Q: What surface does the binder cover on this target, a CSD domain-containing protein from the Terrabacteria group?

A: The binder, a nanobody, covers a stretch of strand bearing leucine and proline, an acidic loop, and a neighboring run of aromatic residues. All structures and outcomes discussed here are computed predictions, not laboratory measurements.

Q: The target sequence is: MVDGVCVWWSDEDGWGALRSDEVESDVFVHFSDVDMTGYRSLRAGQRVRFELEPYPRGQDGYFFRAHNVVMI

The starting nanobody is: EVQLVESGGGVVQPGGSLRLSCAASGFTLSNYMLYWYRQAAGIERELIAYITSGGSTWYVDSVKGRFTISRDNSENTMYLQMNSLRAEDTGLYYCARGNGSRRYGAANIDEYLHWGQGTLVTVSS

Structure prediction before any mutation:
């Protein structure tokens, strides 16, 4: 598990990016990976904890993807 | 100068174990995200494990439960413990360090890593 912060989120697309000091680049997050009740979204500045995975051949230039993202 | 030197490779029978070492010089190993890759003949390098600067680890499914990444900050050395080795684990094993400066990437991560020279692991009966 890694702690970080949401740096931006698109409600239109249902995805955004997270940032963590222990990870060398920003982390892709899709709404389906956000563990919350109701409508799944984040906002810039939201602190989170997540599982970090490689995102090989990922879209939009991200090297990593987040799973099981919880607000903290 | 940044250097990474792998050692500990060799020939082992299926089911055997090996411990690979990655000795670092020119930087403090615990300040960086660190990786193990392997490359079998005729294919691209495959990321098999990493450890973040905070100590979080990840493993590719094919090695999960058999391989363990670790580091010893007092020796400035990273390790890969490989148990229950299989023929498909045969290949050249590389350690790598993150460059620590890219927050958003549009480029291949391989271009931004500092690589070791590799150590050969052969699993055969």
């Amino acid at each position: 598990m890694v702690d970080g912060v949401c740096v931006w989120w698109s409600d239109e697309d249902g995805w955004g990016a997270l940032r963590s000091d222990e990870v060398e680049s920003d982390v892709f997050v899709h709404f389906s990976d956000v563990d919350m009740t109701g409508y799944r979204s984040l906002r810039a500045g939201q602190r989170v904890r997540f599982e970090l995975e490689p995102y090989p051949r990922g879209q939009d230039g991200y090297f990593f993807r987040a799973h099981n993202v919880v607000m903290i | 100068e940044v250097q990474l030197v792998e050692s500990g490779g060799g020939v082992v029978q299926p089911g055997g174990s090996l411990r690979l070492s990655c000795a670092a010089s020119g930087f403090t190993l615990s300040n960086y995200m660190l990786y193990w890759y392997r490359q079998a003949a005729g294919i691209e390098r495959e990321l098999i494990a990493y450890i973040t600067s905070g100590g979080s680890t990840w493993y590719v499914d094919s090695v999960k439960g058999r391989f363990t990444i670790s580091r010893d900050n007092s020796e400035n050395t990273m390790y890969l413990q490989m148990n229950s080795l299989r023929a498909e684990d045969t290949g050249l094993y590389y350690c790598a360090r993150g460059n620590g400066s890219r927050r958003y990437g549009a480029a291949n991560i391989d271009e931004y890593l500092h690589w070791g020279q590799g150590t050969l692991v052969t699993v055969s009966s």

Numbering runs sequentially along each chain, not by an antibody scheme. Trial 1 mutates the binder's Trp58 to Asn in CDR2. What happens?

A: Trp58 rests against target Glu53 and Pro54. The mutation is a large predicted loss, and the binder can no longer be placed reliably. A small amide probably cannot replace the broad ring covering that proline.

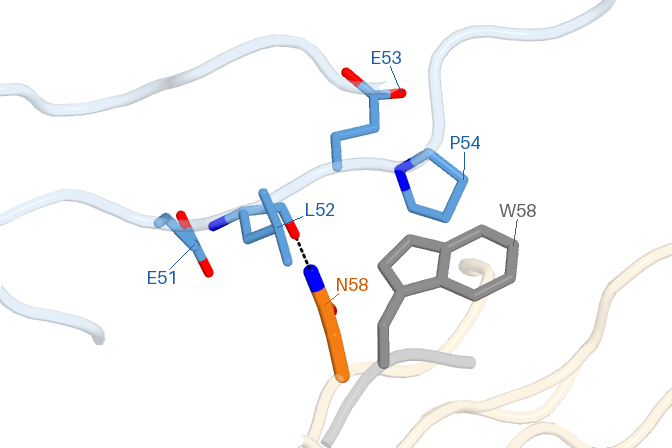
Trp58 to Asn near target Glu51, Leu52, Glu53 and Pro54, with the old side chain gray, the new one orange and target residues blue. Each close-up shows one of several predicted models, with close polar atoms joined by dashes; a bond that most other predictions lack is treated as absent in the text.

Q: Trial 2 changes Asn99 to Lys in CDR3. How does it compare?

A: Asn99 only grazes target Glu24. The variant is level with the start by the score. Lysine also just brushes Glu24, so the opposite charges apparently form no useful pair.

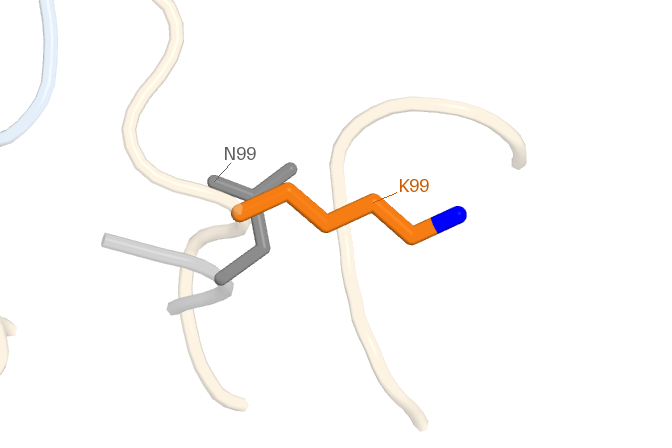
Asn99 to Lys, with no target residue close enough to be drawn.

Q: What about trial 3, Thr52 to Gln in CDR2 with Tyr104 to Arg in CDR3?

A: Thr52 hydrogen-bonds to target Glu22, and Tyr104 leans on target Tyr62. This is a poorer predicted binder, with no dependable pose. The longer glutamine may disrupt the Glu22 bond, but the two effects cannot be separated.

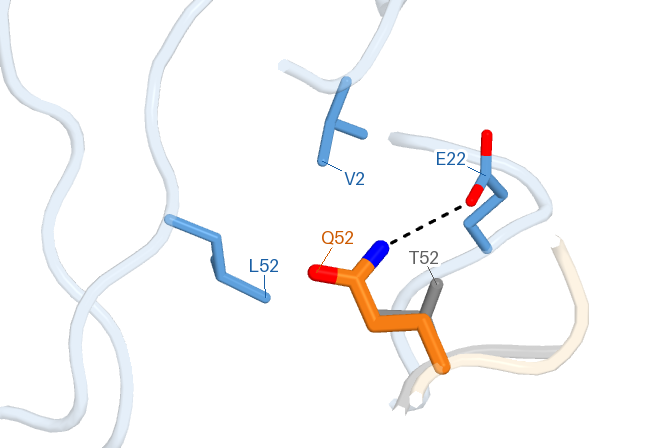
Thr52 to Gln beside target Val2, Glu22 and Leu52.

Q: Trial 4 mutates Tyr50 to Phe in CDR2. What does removing the hydroxyl do?

A: Tyr50 hydrogen-bonds to the backbone of target Leu52 and touches Leu52 and Pro54. The variant is superior by the score and becomes the current lead. Phe50 gives up the bond but adds contact with target Glu53 and Phe64, while binder Met33 reaches target Glu24 and binder Tyr104 reaches target Gly61. A plain ring probably settles better into this largely nonpolar patch.

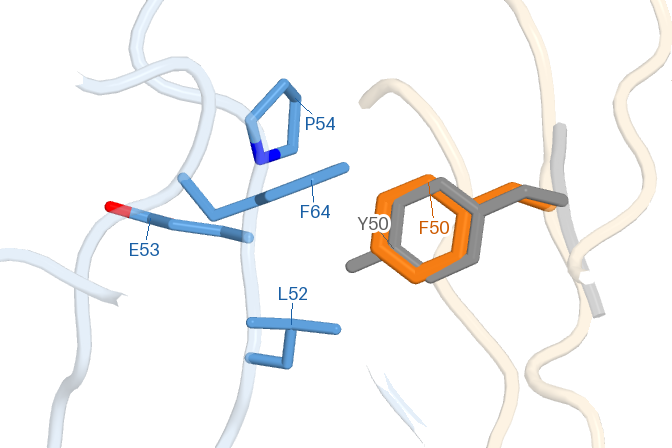
Tyr50 to Phe among target Leu52, Glu53, Pro54 and Phe64.

Q: And trial 5, Tyr112 to Val in CDR3?

A: Tyr112 lies against target Glu24 and Phe63. Predicted binding is essentially unchanged from the current lead. Valine keeps no steady contact, suggesting that the ring's contacts contribute little.

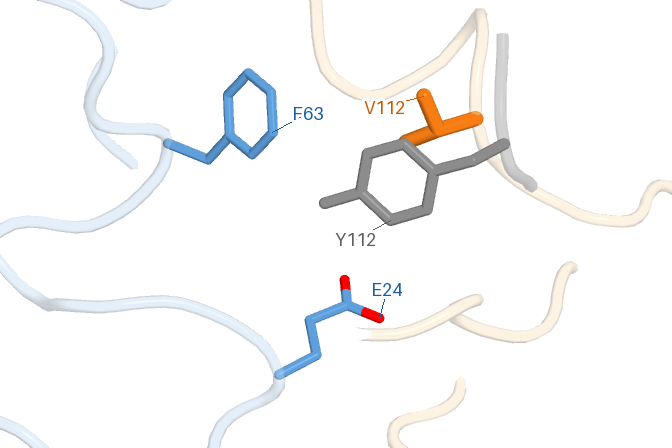
Tyr112 to Val near target Glu24 and Phe63.

Q: Trial 6 changes Tyr104 to Ile. How does that fare?

A: Tyr104 spans target Asp60, Gly61 and Tyr62. There is neither a predicted gain nor a loss. Isoleucine has no lasting hold on that loop, so the tyrosine appears dispensable.

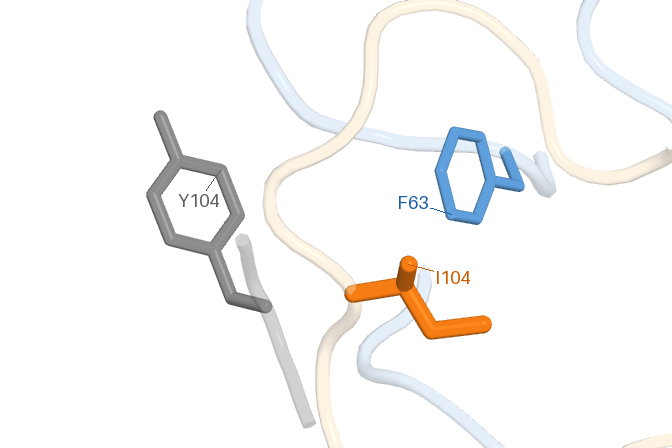
Tyr104 to Ile near target Phe63, with the old binder laid onto the new pose.

Q: Trial 7 combines Phe50 to Tyr with Gly105 to Ala in CDR3. What follows?

A: Phe50 contacts target Leu52, Glu53, Pro54 and Phe64, while Gly105 skims target Gly61. The pair is inferior by the score. Tyr50 regains its backbone bond but loses Glu53, Ala105 has no stable contact, and binder Tyr104 leaves target Gly61 and Tyr62. Given trial 4, the hydroxyl is the likely cause, though alanine may contribute.

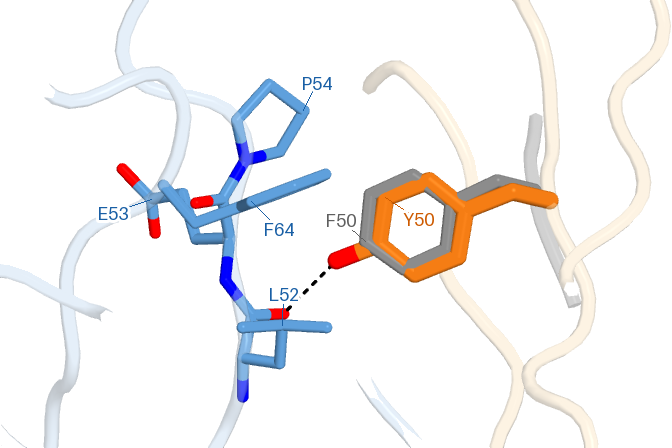
Phe50 to Tyr among target Leu52, Glu53, Pro54 and Phe64.

Q: What does Gly98 to Pro in CDR3 do in trial 8?

A: Gly98 makes only glancing contact with target Glu24. The variant is about even with the current lead by the score. Proline presses against Glu24, but binder Met33 loses that residue and binder Tyr104 loses target Tyr62, so the changes may cancel.

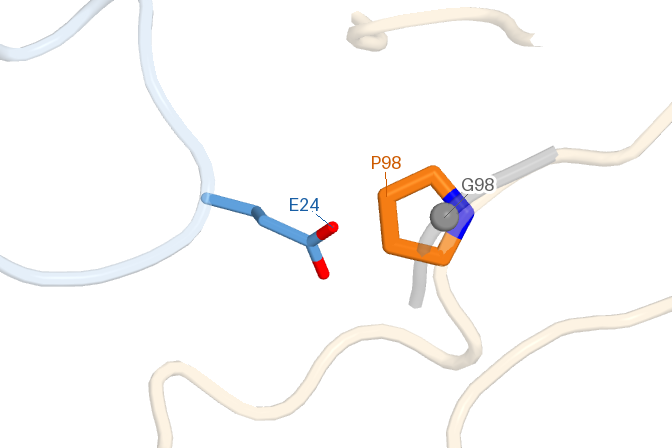
Gly98 to Pro beside target Glu24.

Q: Trial 9 makes two CDR3 mutations, Asn99 to His and Ile109 to Trp. What is the result?

A: The Asn99 backbone hydrogen-bonds to target Glu24, and Ile109 sits on target Phe63 and Phe64. Predicted binding stays about the same. Both new residues keep those contacts, as seems reasonable for a main-chain bond and a nonpolar replacement. Binder Arg103 gains a backbone bond to Glu24, while binder Tyr104 loses target Gly61 and Tyr62.

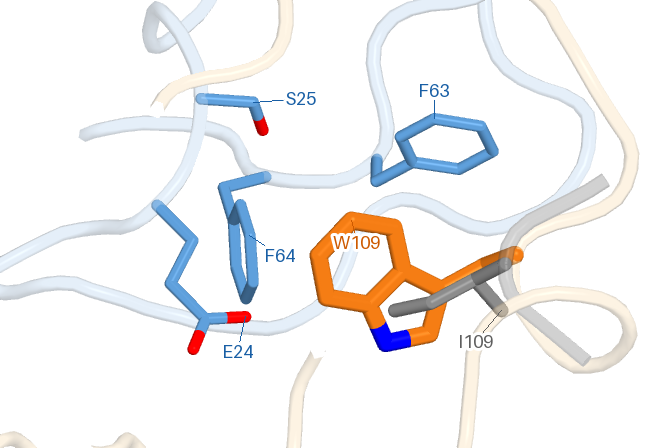
Ile109 to Trp near target Glu24, Ser25, Phe63 and Phe64.

Q: How about trial 10, Met33 to Tyr in CDR1?

A: Met33 nestles among target Val23, Glu24 and Phe64. The variant is a far poorer predicted binder, and its placement is uncertain. A space that suits flexible methionine probably cannot take a rigid, wider ring.

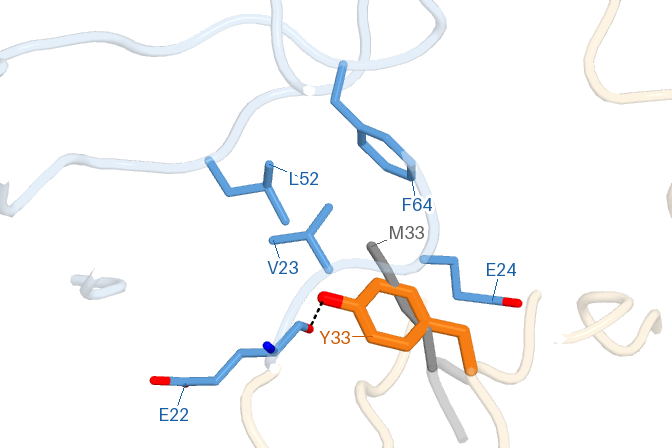
Met33 to Tyr among target Glu22, Val23, Glu24, Leu52 and Phe64.

Q: Trial 11 pairs Gly100 to Gln with Ile109 to Glu, both in CDR3. What happens?

A: Gly100 brushes target Glu24, and Ile109 contacts target Phe63 and Phe64. The score hardly moves. Neither new residue holds a steady contact, and binder Tyr104 loses target Gly61. The isoleucine's packing seems unnecessary in this setting.

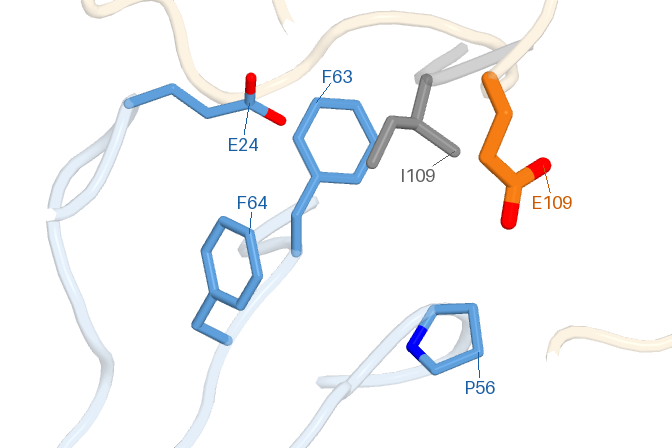
Ile109 to Glu near target Glu24, Pro56, Phe63 and Phe64.

Q: And trial 12, Tyr35 to Asn in CDR1 with Trp58 to Tyr?

A: Tyr35 hydrogen-bonds to target Glu24, and Trp58 covers target Glu53 and Pro54. The design is far inferior by the score, with no trustworthy pose. Asparagine may fall short of Glu24, and tyrosine offers less surface than tryptophan; either could be responsible.

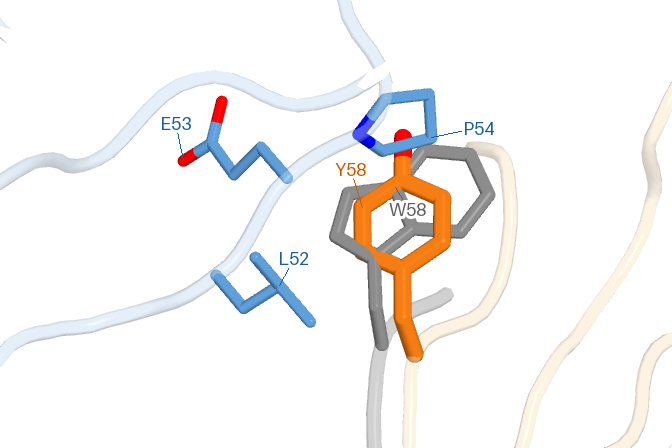
Trp58 to Tyr beside target Leu52, Glu53 and Pro54.

Q: Trial 13 brings Asn31 to Asp in CDR1 and Gly105 to Ala. How does it compare?

A: Asn31 has no consistent target partner, and Gly105 grazes target Gly61. This is a comparable predicted binder, so the current lead still carries only Phe50. Asp31 remains unengaged and Ala105 still just grazes Gly61, which probably explains the indifference.

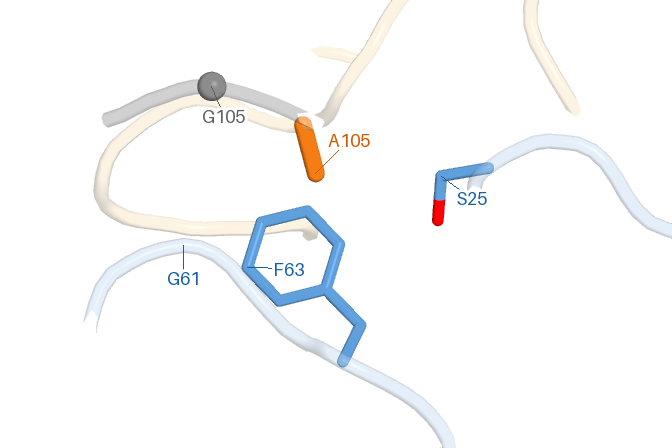
Gly105 to Ala near target Ser25, Gly61 and Phe63.

Q: What comes of trial 14, Ser56 to Thr in CDR2 with Tyr104 to Met?

A: Ser56 hydrogen-bonds to the target's Met1 backbone and Glu22, and Tyr104 lies along target Asp60 through Tyr62. The result is roughly a tie by the score. Thr56 keeps both bonds and adds target Val2, while Met104 touches target Asp26 and Tyr62. Retaining the hydroxyl presumably lets threonine do serine's job.

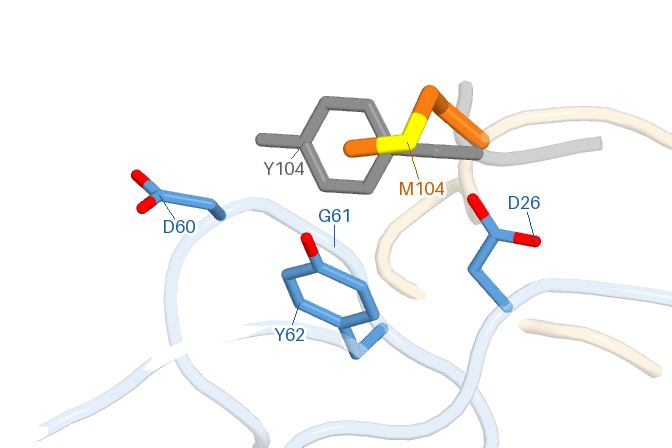
Tyr104 to Met among target Asp26, Asp60, Gly61 and Tyr62.

Q: Trial 15 combines Ser56 to Tyr with Gly105 to Ala. How does that fare?

A: Ser56 has those bonds to target Met1 and Glu22, and Gly105 skims target Gly61. This is a predicted gain, and both mutations enter the current lead. Tyr56 lies against target Met1, Val2, Glu51 and Leu52, hydrogen-bonding to Glu51 and the Leu52 backbone. Ala105 still scarcely meets Gly61, and contacts lapse between binder Phe50, Tyr104 and Tyr112 and target Glu53, Gly61 and Phe63, respectively. The tyrosine's longer reach is a plausible explanation, although it is never tried alone.

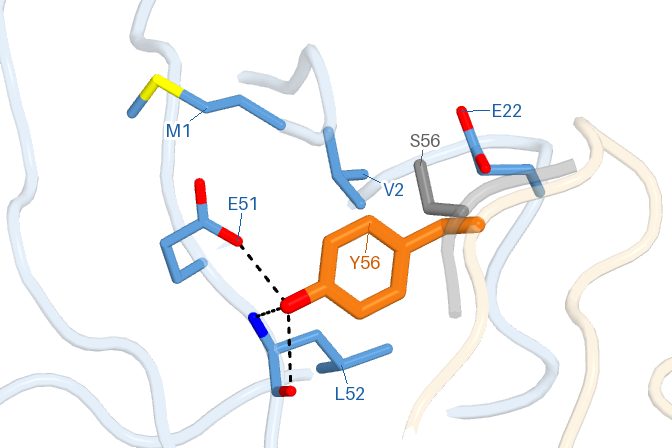
Ser56 to Tyr among target Met1, Val2, Glu22, Glu51 and Leu52.

Q: What about trial 16, Trp58 to Arg with Leu113 to Pro in CDR3?

A: Trp58 still covers target Glu53 and Pro54, while Leu113 has no regular target contact. The predicted loss is large, and no reliable pose emerges. Arginine may be a poor substitute for the ring despite the nearby glutamate, or proline may distort CDR3.

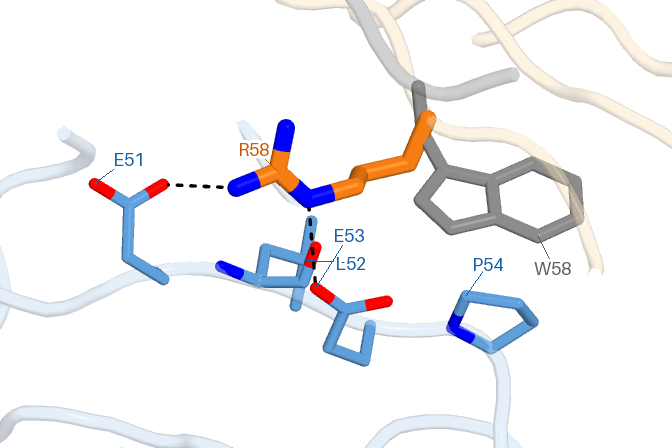
Trp58 to Arg near target Glu51, Leu52, Glu53 and Pro54.

Q: Trial 17 changes Tyr104 to Arg and Ala107 to Gly in CDR3. What follows?

A: In the current lead, Tyr104 touches target Phe63 and Ala107 has no steady partner. The variant is a better predicted binder, and both mutations carry forward. Arg104 contacts target Asp60 and Tyr62 and hydrogen-bonds to the Asp60 backbone, while Gly107 brushes Phe63. Binder Ala105 gains a backbone bond with target Gly61, binder Tyr35 and Tyr112 settle against target Glu24 and Phe63, respectively, and binder Arg102 leaves the like-charged target Arg19.

Arginine may suit this loop while glycine lets CDR3 adjust, but neither is isolated. Arg104 also appears in the loss of trial 3, so its companions probably matter.

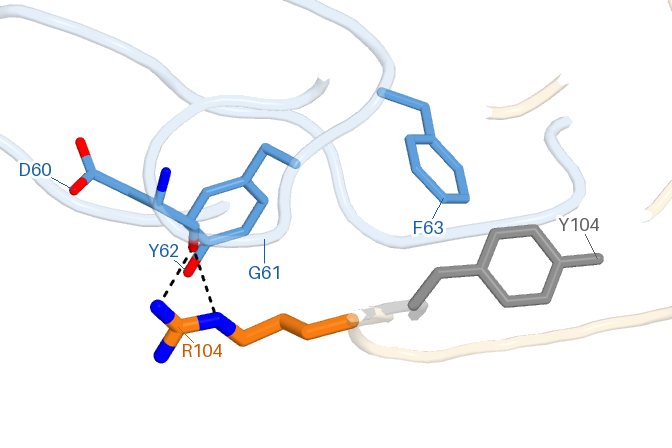
Tyr104 to Arg beside target Asp60, Gly61, Tyr62 and Phe63.

Q: And trial 18, Phe50 to His with Gly54 to Pro, both in CDR2?

A: Phe50 sits against target Leu52, Pro54 and Phe64, and Gly54 lightly touches target Glu22. The pair is far inferior by the score, leaving the binding pose unresolved. Polar histidine may suit the nonpolar patch badly, and proline may strain the CDR2 turn.

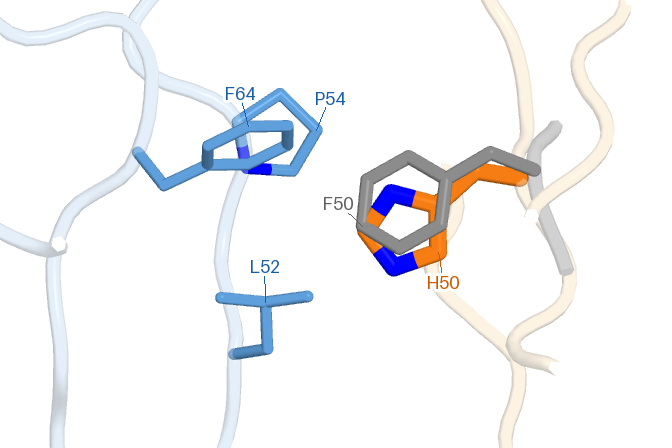
Phe50 to His among target Leu52, Pro54 and Phe64.

Q: Trial 19 pairs Gly54 to Gln with Ile109 to Ala. What is the result?

A: Gly54 grazes target Glu22, and Ile109 rests on target Phe63 and Phe64. This is a much poorer predicted binder. Gln54 presses on Glu22, but binder Ser53 loses its backbone bond there. Ala109 keeps only Phe63, and binder Tyr35 loses its packing against target Glu24. Since position 109 tolerates substitution in trials 9 and 11, a disturbed turn at Gly54 is the likelier cause, though it is not isolated.

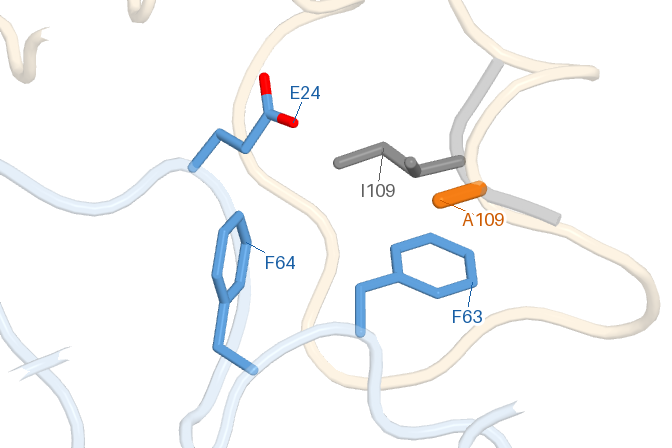
Ile109 to Ala near target Glu24, Phe63 and Phe64.

Q: Which design comes out best overall?

A: The one from trial 17, carrying Tyr50 to Phe, Ser56 to Tyr, Tyr104 to Arg, Gly105 to Ala and Ala107 to Gly. It is far superior to the start by the score, and its interface is predicted with confidence.

Its sequence is: EVQLVESGGGVVQPGGSLRLSCAASGFTLSNYMLYWYRQAAGIERELIAFITSGGYTWYVDSVKGRFTISRDNSENTMYLQMNSLRAEDTGLYYCARGNGSRRRAAGNIDEYLHWGQGTLVTVSS

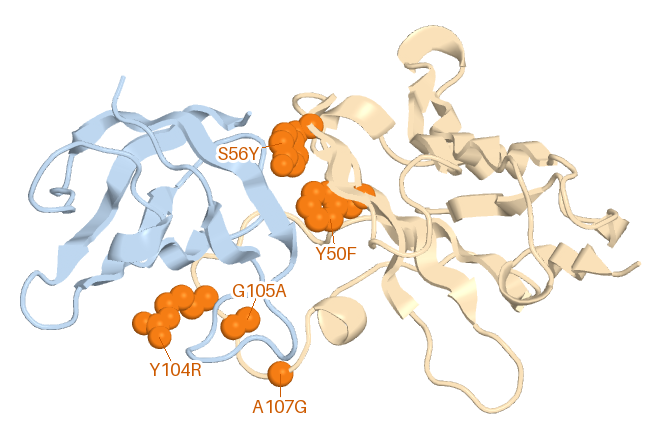
The final complex, with the target pale blue, the binder pale orange and side chains that differ from the start as orange spheres.

Q: What does this target want from a binder?

A: The predictions favor aromatic CDR2 side chains along the target strand from Glu51 to Pro54: hydroxyl-free Phe50, broad Trp58, and Tyr56, which both packs and hydrogen-bonds. At the target's acidic loop, they favor keeping the binder's flexible Met33, with the hydroxyls of Tyr35 and Thr52 available to target Glu24 and Glu22. In CDR3, they favor Arg104, Ala105 and Gly107 in combination, in a loop that makes backbone bonds to target Glu24, Asp26 and Gly61.

Binder positions 98, 99, 100, 109 and 112 accept some substitutions without predicted benefit. The clearest things to avoid are a bulky ring at 33, a small polar residue at 58 and a hydroxyl on the ring at 50. On the less certain evidence of paired mutations, the predictions also disfavor histidine at 50 and replacing Tyr35, Thr52 or Gly54.